Designing a minibinder for the ATP synthase epsilon chain

The target is the ATP synthase epsilon chain from unclassified Elusimicrobiota.

Target sequence: MKKIKLTVLTPDRTLLSSKETESITIPAFEGEMGILPGHAPYIVQLKEGILRYKAGGKEDFMAIFWGFARIKGDEVTVLTEMGELVKEINEEKARQEYQRAKDAMNMKGADLDLDSAQASIKKAIVRIKVAELRRKRNI

Starting binder: MKKKVIELSRFEKEKFARELRKKNGMPVDEEDVDEAMEIFDRFESAKNPEEMAEVFEEIIEMPEEPLVVFFALLRRRRQ

Predicted structure:
């Protein structure tokens, strides 16, 4: 059985290093993209979403925000501005962040930072979705 | 005033490498920063699909250390 080594990095930390996986799905800009062993060399831009991978017959996932993936032979390197492991995500906190950002958009803070509020909403939505998947998977 | 992508002194390059080593734990050195900056300058300067394809071929072959530096440069530019 061929494997793919997955590395997930940010400038601030290493999230996974050469993790052997059976398959990988990345949140590519055009939509989710599955990667299997033997994929041709490729560079793809990522959007915020869920990175999924199967290792040892078990699926796991993490939140990815902005970045790109480099696919080369049987190695995939994901570089992201921010990545969060399932265990690091607090659903209640993410829902509070979502509500705070929505409230900010509705207030008289119009002279500011709608882009920042929208970015916060996108991040919170991804975190909430990861937390929901964790509950459905029962872990 | 000419458009510059990134200009770092030798001291600033070493500081950048040190911060990445501290934060990420990767063994980034000044040579990795130099490699990443050269490729980043070409990435920013590519004028046509052929030049961009050459840059992508280099990125595909980059070791992880200069690759993370390259991404850190992209992140800084987005600020």
């Amino acid at each position: 059985m061929k494997k793919i080594k997955l590395t997930v990095l940010t400038p601030d930390r290493t999230l996974l290093s050469s993790k052997e996986t059976e398959s990988i799905t990345i949140p590519a800009f055009e939509g989710e993209m599955g990667i299997l062993p033997g994929h041709a060399p490729y560079i793809v831009q990522l959007k915020e979403g869920i990175l999924r991978y199967k290792a040892g017959g078990k699926e796991d996932f993490m939140a990815i925000f902005w970045g790109f993936a480099r696919i080369k032979g049987d190695e995939v390197t994901v570089l992201t501005e921010m990545g969060e492991l399932v265990k690091e995500i607090n659903e209640e906190k993410a829902r509070q962040e979502y509500q705070r950002a929505k409230d900010a958009m509705n207030m008289k803070g119009a002279d500011l930072d709608l882009d920042s509020a929208q970015a916060s909403i996108k991040k919170a939505i991804v975190r909430i979705k990861v937390a929901e998947l964790r509950r459905k998977r029962n872990i | 005033m000419k458009k510059k992508v990134i200009e770092l002194s030798r001291f600033e390059k070493e500081k950048f490498a040190r911060e990445l080593r501290k934060k990420n734990g990767m063994p980034v050195d000044e040579e990795d920063v130099d490699e990443a900056m050269e490729i980043f300058d070409r990435f920013e300067s590519a004028k046509n699909p052929e030049e961009m394809a050459e840059v992508f071929e280099e990125i595909i072959e980059m070791p992880e250390e200069p690759l993370v530096v390259f991404f850190a440069l992209l992140r800084r530019r987005r600020q």

All structures and outcomes here are computed, and none has been confirmed by experiment.

1. Is it correct to say that Ile60→Met/Arg75→Val outperforms the starting binder, the first reference, in predicted binding? Ile60, in helix 3, lies against the target's Pro41, Ile43 and Lys72; Arg75, in helix 4, meets its Pro11, Asp12 and Glu81. Correct; this variant becomes the reference. Met60 also reaches the target's Tyr42 and Arg70 and adds a backbone hydrogen bond to Lys72, plausibly outweighing the Asp12 salt bridge lost with Arg75.

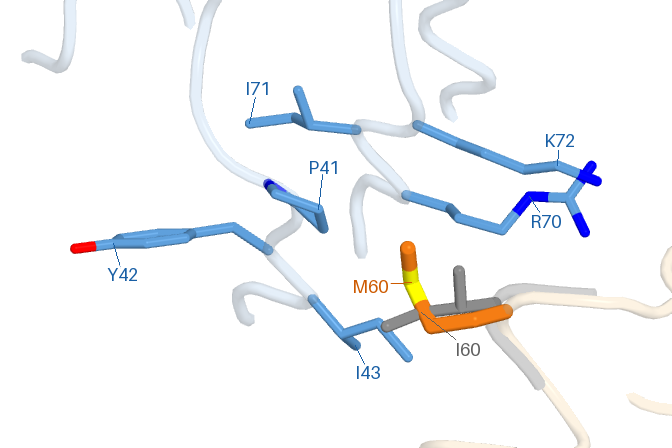
Ile60→Met beside the target's Pro41, Tyr42, Ile43 and Arg70, with the old side chain gray, the new one orange and target residues blue. The close-ups each come from a single predicted structure, whose polar contacts are dashed; the description keeps to bonds found in a majority of the models.

2. Does Met60→Tyr/Phe71→Tyr/Gln79→Leu leave predicted binding intact? Met60 covers the target's Pro41–Ile43; Phe71, in helix 4, nestles among its Pro11, Trp66–Phe68 and Leu79–Glu81; terminal Gln79 grazes its Glu81. No, it severely impairs binding, and no reliable complex is predicted. Either tyrosine may crowd a closely fitted site.

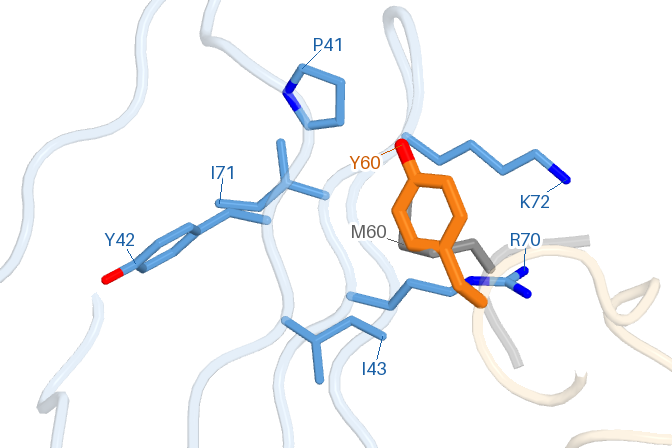
Met60→Tyr with the target's Pro41–Ile43 and Arg70–Lys72.

3. Assuming Phe56→Leu/Met60→Lys/Glu61→Ile were built, would it beat the reference? In helix 3, Phe56 brushes the target's Ile43, Met60 spans its Pro41–Ile43, Arg70 and Lys72, and Glu61 pairs with Lys72. Probably not; it is predicted to fall far short. The salt bridge disappears and Lys60 no longer leans on Arg70 or Lys72. Added positive charge likely suits these basic target residues poorly.

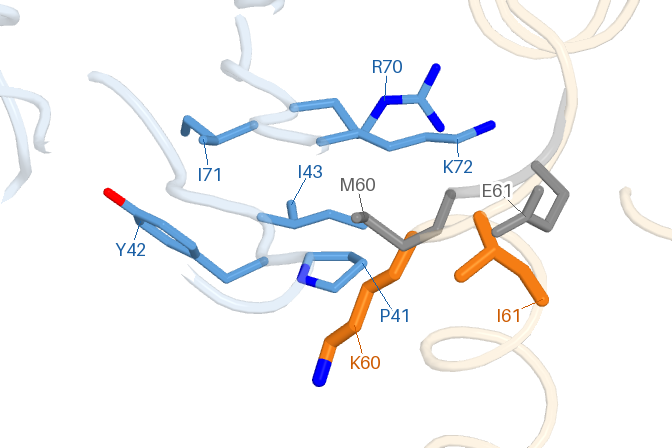
Met60→Lys/Glu61→Ile near the target's Pro41, Ile43, Arg70 and Lys72.

4. Is Lys23→His/Met26→Leu/Phe71→His tolerated without loss of predicted affinity? Lys23, in helix 1, pairs with the target's Asp12, the loop residue Met26 touches its Leu9, and Phe71 sits between its Pro11 and Phe68. No, much affinity is lost. His23 forms no salt bridge, Leu26 loses contact, and the smaller, more polar His71 misses the target's Trp66, Gly67 and Glu81. All three losses could contribute.

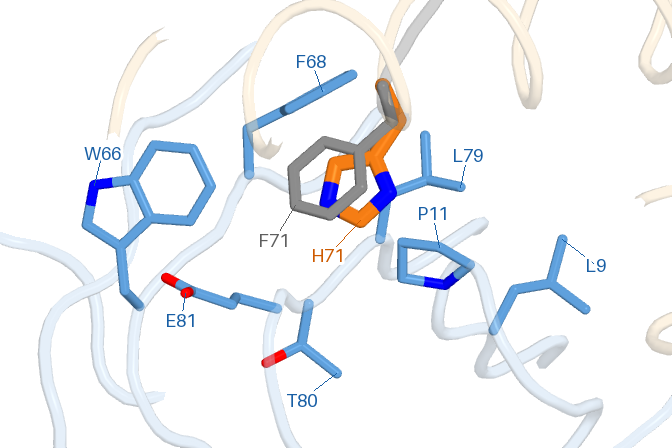
Phe71→His among the target's Pro11, Trp66, Phe68 and Leu79.

5. Is it correct to say that Met62→Gly/Leu67→Ala/Phe71→Ser outperforms the reference? The loop backbone at Met62 hydrogen-bonds to the target's Arg70, while Leu67 and Phe71 of helix 4 cover its Phe68 and Leu79. Incorrect; it is predicted to underperform badly, with no dependable placement on the target. Shrinking both helix residues probably strips away much of the hydrophobic contact.

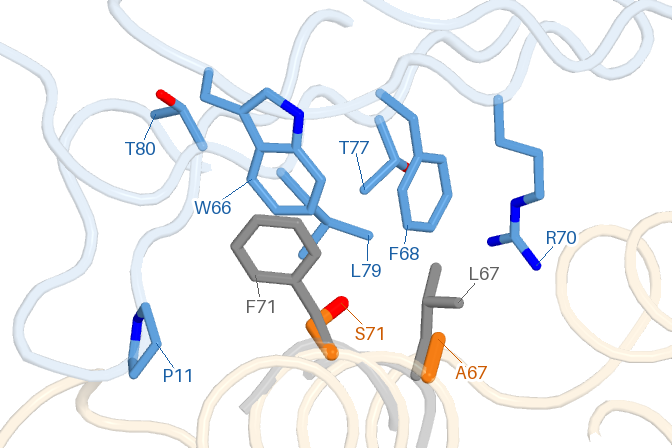
Leu67→Ala/Phe71→Ser, overlaid on the reference pose, with the target's Pro11, Phe68 and Leu79.

6. Does Lys23→His/Ile59→Val leave predicted binding intact? Lys23 pairs with the target's Asp12; Ile59, in helix 3, touches its Ile43 and hydrogen-bonds through the backbone to Arg70. No, it impairs binding. Val59 keeps both contacts, but mostly uncharged His23 loses the salt bridge, the likelier cause.

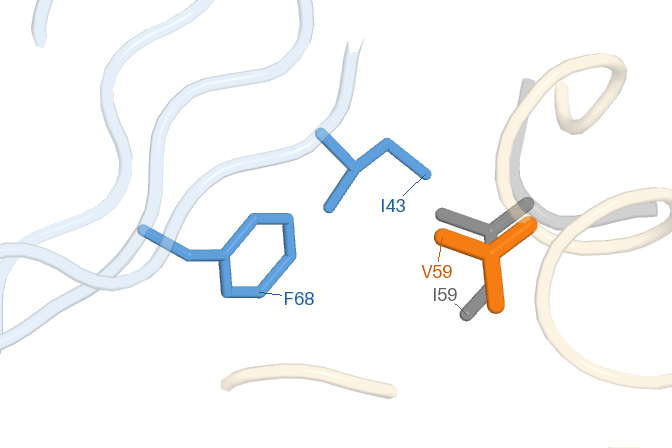
Ile59→Val beside the target's Ile43 and Phe68.

7. Assuming Lys23→Arg/Glu64→Arg were built, would it beat the reference? Lys23 pairs with the target's Asp12, and Glu64, at the start of helix 4, hydrogen-bonds to its Thr7. Probably not; it is expected to fall far short, and the modelled complex is uncertain. Position 23 keeps its charge, so suspicion falls on the charge reversal at 64, near the target's Arg70.

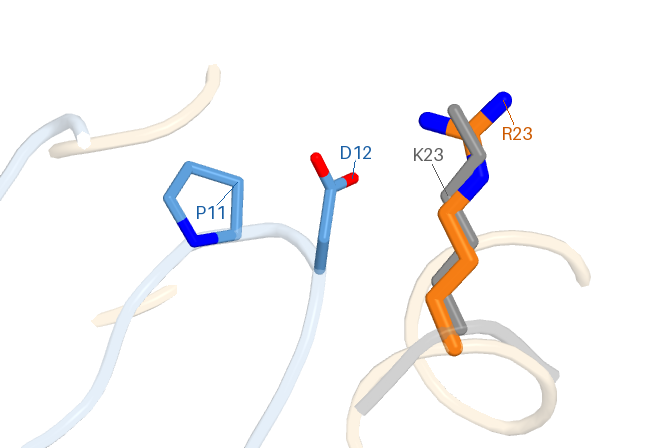
Lys23→Arg, overlaid on the reference pose, with the target's Pro11 and Asp12.

8. Is Asn24→Tyr/Glu64→Lys/Arg78→Leu tolerated without loss of predicted affinity? Asn24, in helix 1, hydrogen-bonds along the target's Thr10–Thr14; Glu64 bonds to its Thr7; Arg78, in helix 4, rests on its Trp66 and pairs with Glu81. No, affinity drops sharply, and no trustworthy pose emerges. Tyrosine probably cannot mimic asparagine's compact hydrogen bonding, although the other changes also remove polar partners.

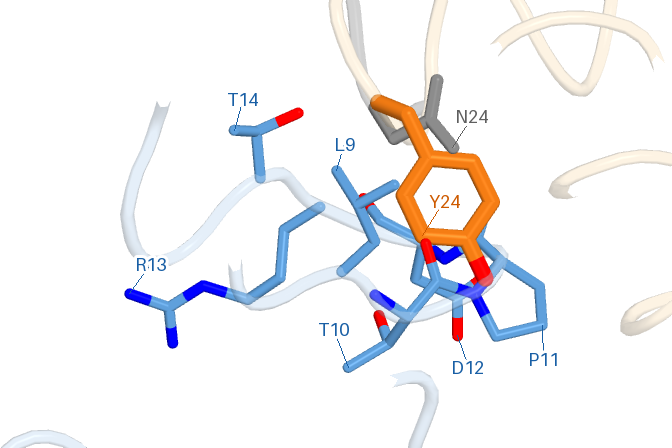
Asn24→Tyr, overlaid on the reference pose, with the target's Leu9–Thr14.

9. Is it correct to say that Glu61→Tyr/Leu67→Glu/Ala72→Ile outperforms the reference? Glu61 pairs with the target's Lys72, Leu67 lies on its Phe68, Arg70 and Leu79, and Ala72, in helix 4, meets its Pro11. Incorrect; predicted binding is far weaker, with no credible arrangement. Burying a carboxylate against the target's Phe68 and Leu79 is likely costly, as is removing the salt bridge.

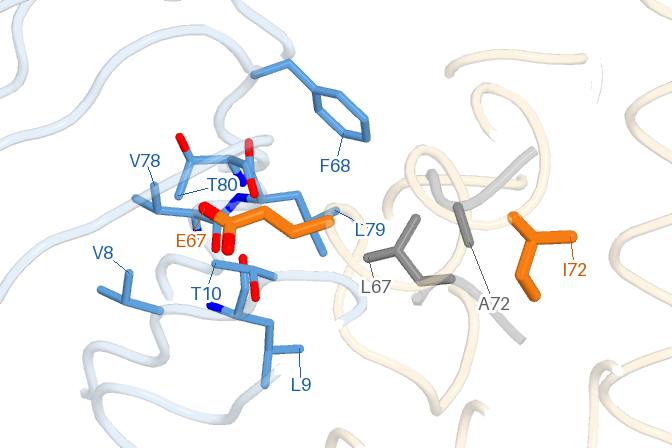
Leu67→Glu/Ala72→Ile, overlaid on the reference pose, with the target's Leu9, Phe68 and Leu79.

10. Does Leu67→Ile/Phe71→Leu/Ala72→Ser leave predicted binding intact? These helix 4 residues together cover the target's Pro11, Phe68 and Leu79. No, it greatly impairs binding, leaving the pose in doubt. Positions 67 and 71 stay nonpolar, which suggests that shape matters too, though the polar Ser72 may share the blame.

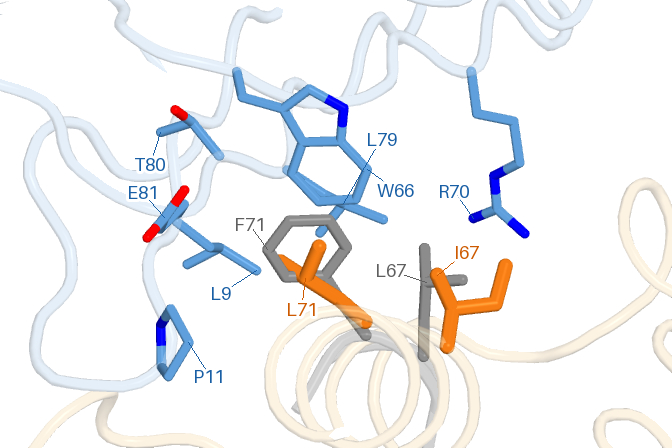
Leu67→Ile/Phe71→Leu near the target's Pro11, Trp66, Arg70 and Leu79.

11. Assuming Glu64→Leu/Glu65→Pro/Val68→Leu were built, would it beat the reference? Early in helix 4, Glu64 bonds to the target's Thr7, Glu65 has no lasting contact, and Val68 touches its Leu9 and Leu79. Most likely, yes; predicted binding improves, making this the reference. Both leucines only graze the target, so their contacts do not explain the gain. Proline may steady the helix's first turn, and the binder's Asn24 rearranges its hydrogen bonds.

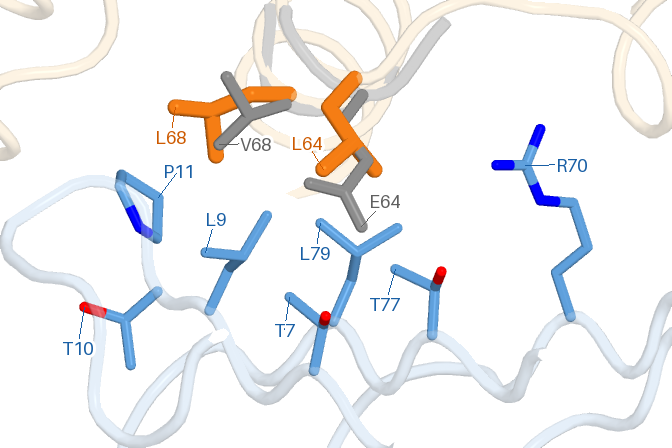
Glu64→Leu/Val68→Leu beside the target's Thr7, Leu9, Thr77 and Leu79.

12. Is Leu68→Phe/Phe71→Leu/Leu74→Met tolerated without loss of predicted affinity? Leu68 skims the target's Leu9–Pro11 and Leu79, Phe71 fills the site beside its Trp66, and Leu74, a turn further on, touches its Phe68. No, affinity is lost. The new Phe68 reaches the target's Pro11 and Met74 its Trp66, but Leu71 gives up Trp66–Phe68 and Glu81. Neighbors apparently cannot make up for the missing ring.

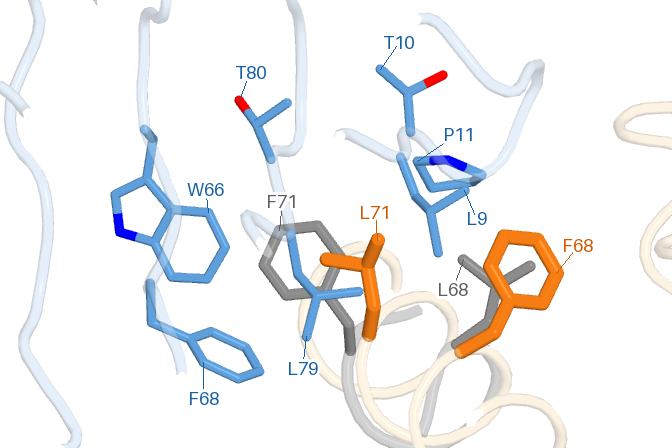
Leu68→Phe/Phe71→Leu among the target's Pro11, Trp66, Phe68 and Leu79.

13. Is it correct to say that Asn24→Lys/Leu68→Ala/Phe71→Trp outperforms the reference? Asn24 hydrogen-bonds to the target's Thr10, Arg13 and Thr14, Leu68 skims its Leu9, and Phe71 sits between its Pro11 and Phe68. Incorrect; it is predicted to do far worse. Lys24 retains only the Thr10 hydrogen bond. Trp71 keeps most contacts and bonds to the target's Thr80 backbone, but the binder's Leu67 and Leu74 leave the target's Phe68, perhaps displaced by the larger ring.

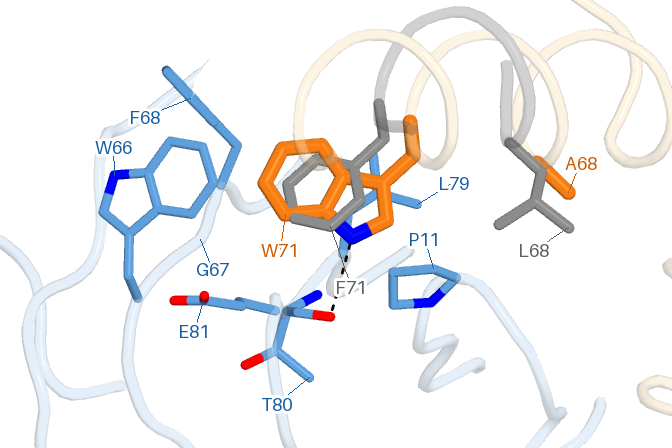
Leu68→Ala/Phe71→Trp with the target's Pro11, Trp66, Phe68 and Thr80.

14. Does Phe56→Leu/Met60→Gln/Glu61→Asp leave predicted binding intact? Phe56 and Met60 lie on the target's Ile43, Met60 also reaching its Pro41, Tyr42, Arg70 and Lys72, and Glu61 pairs with Lys72. Yes, essentially untouched, and the reference stays. Leu56 still touches Ile43 and Asp61 keeps the salt bridge. Gln60 hydrogen-bonds to the target's Tyr42 and Ile71 backbone, seemingly offsetting lost packing.

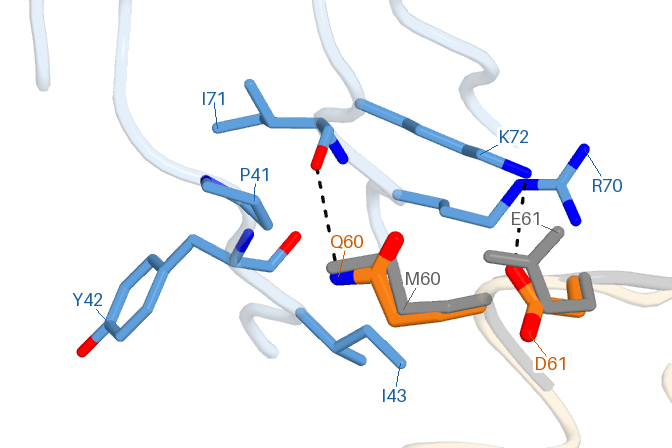
Met60→Gln/Glu61→Asp near the target's Tyr42, Ile43, Ile71 and Lys72.

15. Assuming Lys23→Arg/Ser45→Ala/Ala72→Val were built, would it beat the reference? Lys23 now touches the target's Asp12 without a salt bridge, Ser45 in helix 2 makes no stable contact, and Ala72 just reaches the target's Pro11. Most likely, yes; it is predicted to bind better and becomes the reference. Arg23 restores the salt bridge and Val72 settles onto Pro11, either of which could help. This also points to Arg64 as the problem in trial 7.

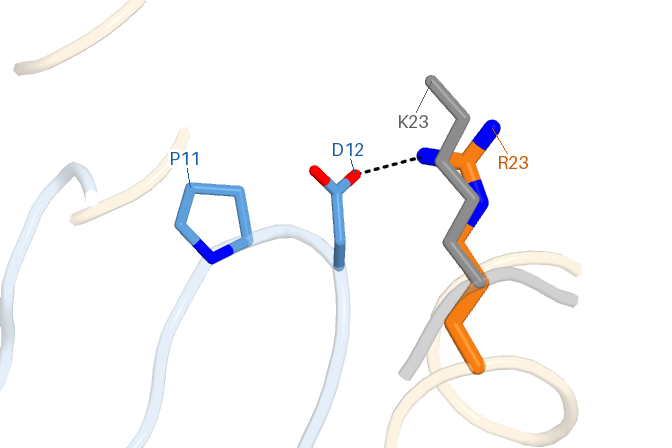
Lys23→Arg beside the target's Pro11 and Asp12.

16. Is Ile59→Ala/Phe71→Tyr tolerated without loss of predicted affinity? Ile59 meets the target's Ile43 and Arg70, while Phe71 lies between its Pro11, Trp66–Phe68 and Leu79–Glu81. No, affinity falls steeply. Ala59 loses contact, and the binder's Met60 loses much of its packing. Tyr71 hydrogen-bonds to the target's Leu79 and Glu81 backbone but leaves Trp66–Phe68, suggesting that the hydroxyl shifts the ring.

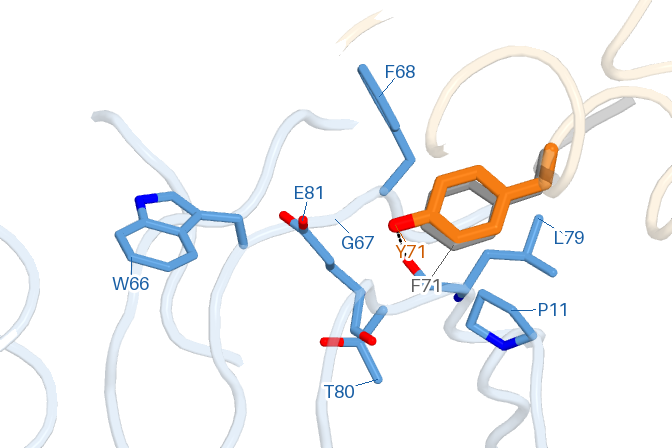
Phe71→Tyr among the target's Pro11, Trp66–Phe68 and Leu79–Glu81.

17. Is it correct to say that Leu67→Tyr/Leu68→Asn/Leu74→Arg outperforms the reference? In order, these leucines touch the target's Arg70 and Leu79, its Leu9, and its Trp66 and Phe68. Incorrect; predicted binding is much poorer, and no convincing complex forms. Polar and bulky groups probably disrupt the hydrophobic face of helix 4.

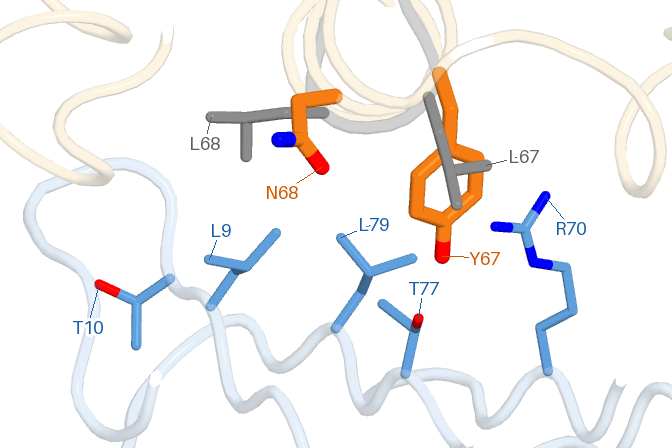
Leu67→Tyr/Leu68→Asn, overlaid on the reference pose, with the target's Leu9, Arg70 and Leu79.

18. Does Ile59→Val/Glu61→Asp/Leu74→Gln leave predicted binding intact? Ile59 meets the target's Ile43 and Arg70, Glu61 pairs with its Lys72, and Leu74 covers its Trp66 and Phe68. No, it impairs binding heavily. Val59 loses the backbone bond to Arg70, Asp61 scarcely reaches Lys72, and Gln74 only brushes Trp66. Since Val59 and Asp61 each kept their contacts in earlier trials, Gln74 or the combination is the likelier cause.

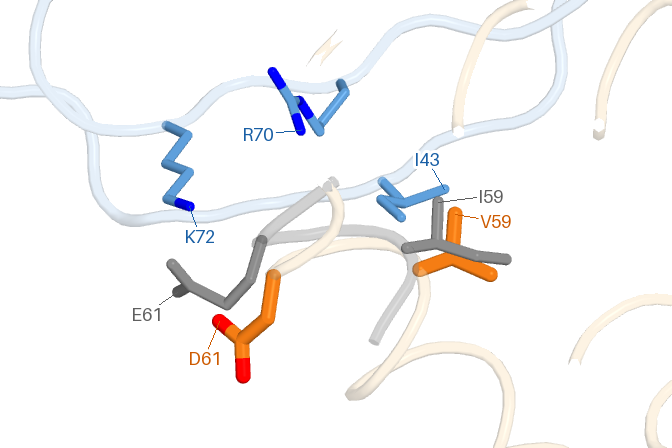
Ile59→Val/Glu61→Asp beside the target's Ile43, Arg70 and Lys72.

The best design comes from trial 15, carries the changes of trials 1 and 11 as well, and is predicted to bind far better than the start.

Final binder: MKKKVIELSRFEKEKFARELRKRNGMPVDEEDVDEAMEIFDRFEAAKNPEEMAEVFEEIMEMPLPPLLVFFVLLVRRRQ

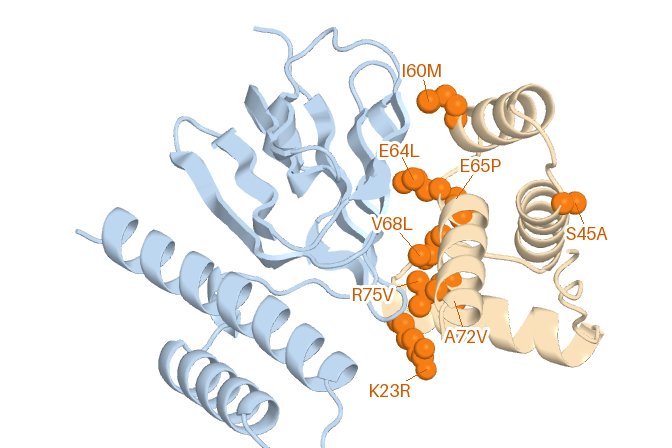
The final complex, with the target pale blue, the binder pale orange and side chains that differ from the start as orange spheres.

The predictions favor a hydrophobic helix 4 over the target's Leu9, Pro11, Trp66, Phe68 and Leu79. Phe71 is central, and every variant replacing it fares worse, though always alongside other changes. Leucines at 67, 68 and 74 surround it, with Val72 and Val75 nearby and Leu64 and Pro65 starting the helix.

On one flank, the predictions favor Arg23 against the target's Asp12 and Asn24 for hydrogen bonds along its Thr10–Thr14. On the other, they favor Ile59, a flexible, uncharged methionine or glutamine at 60, and an acid at 61 for the target's Lys72, with the binder's backbone bonding to the target's Arg70. They argue against positive charge at 60 or 64, histidine at 23, long or bulky replacements at 24, and polar groups or poorly matched shapes on the buried face of helix 4.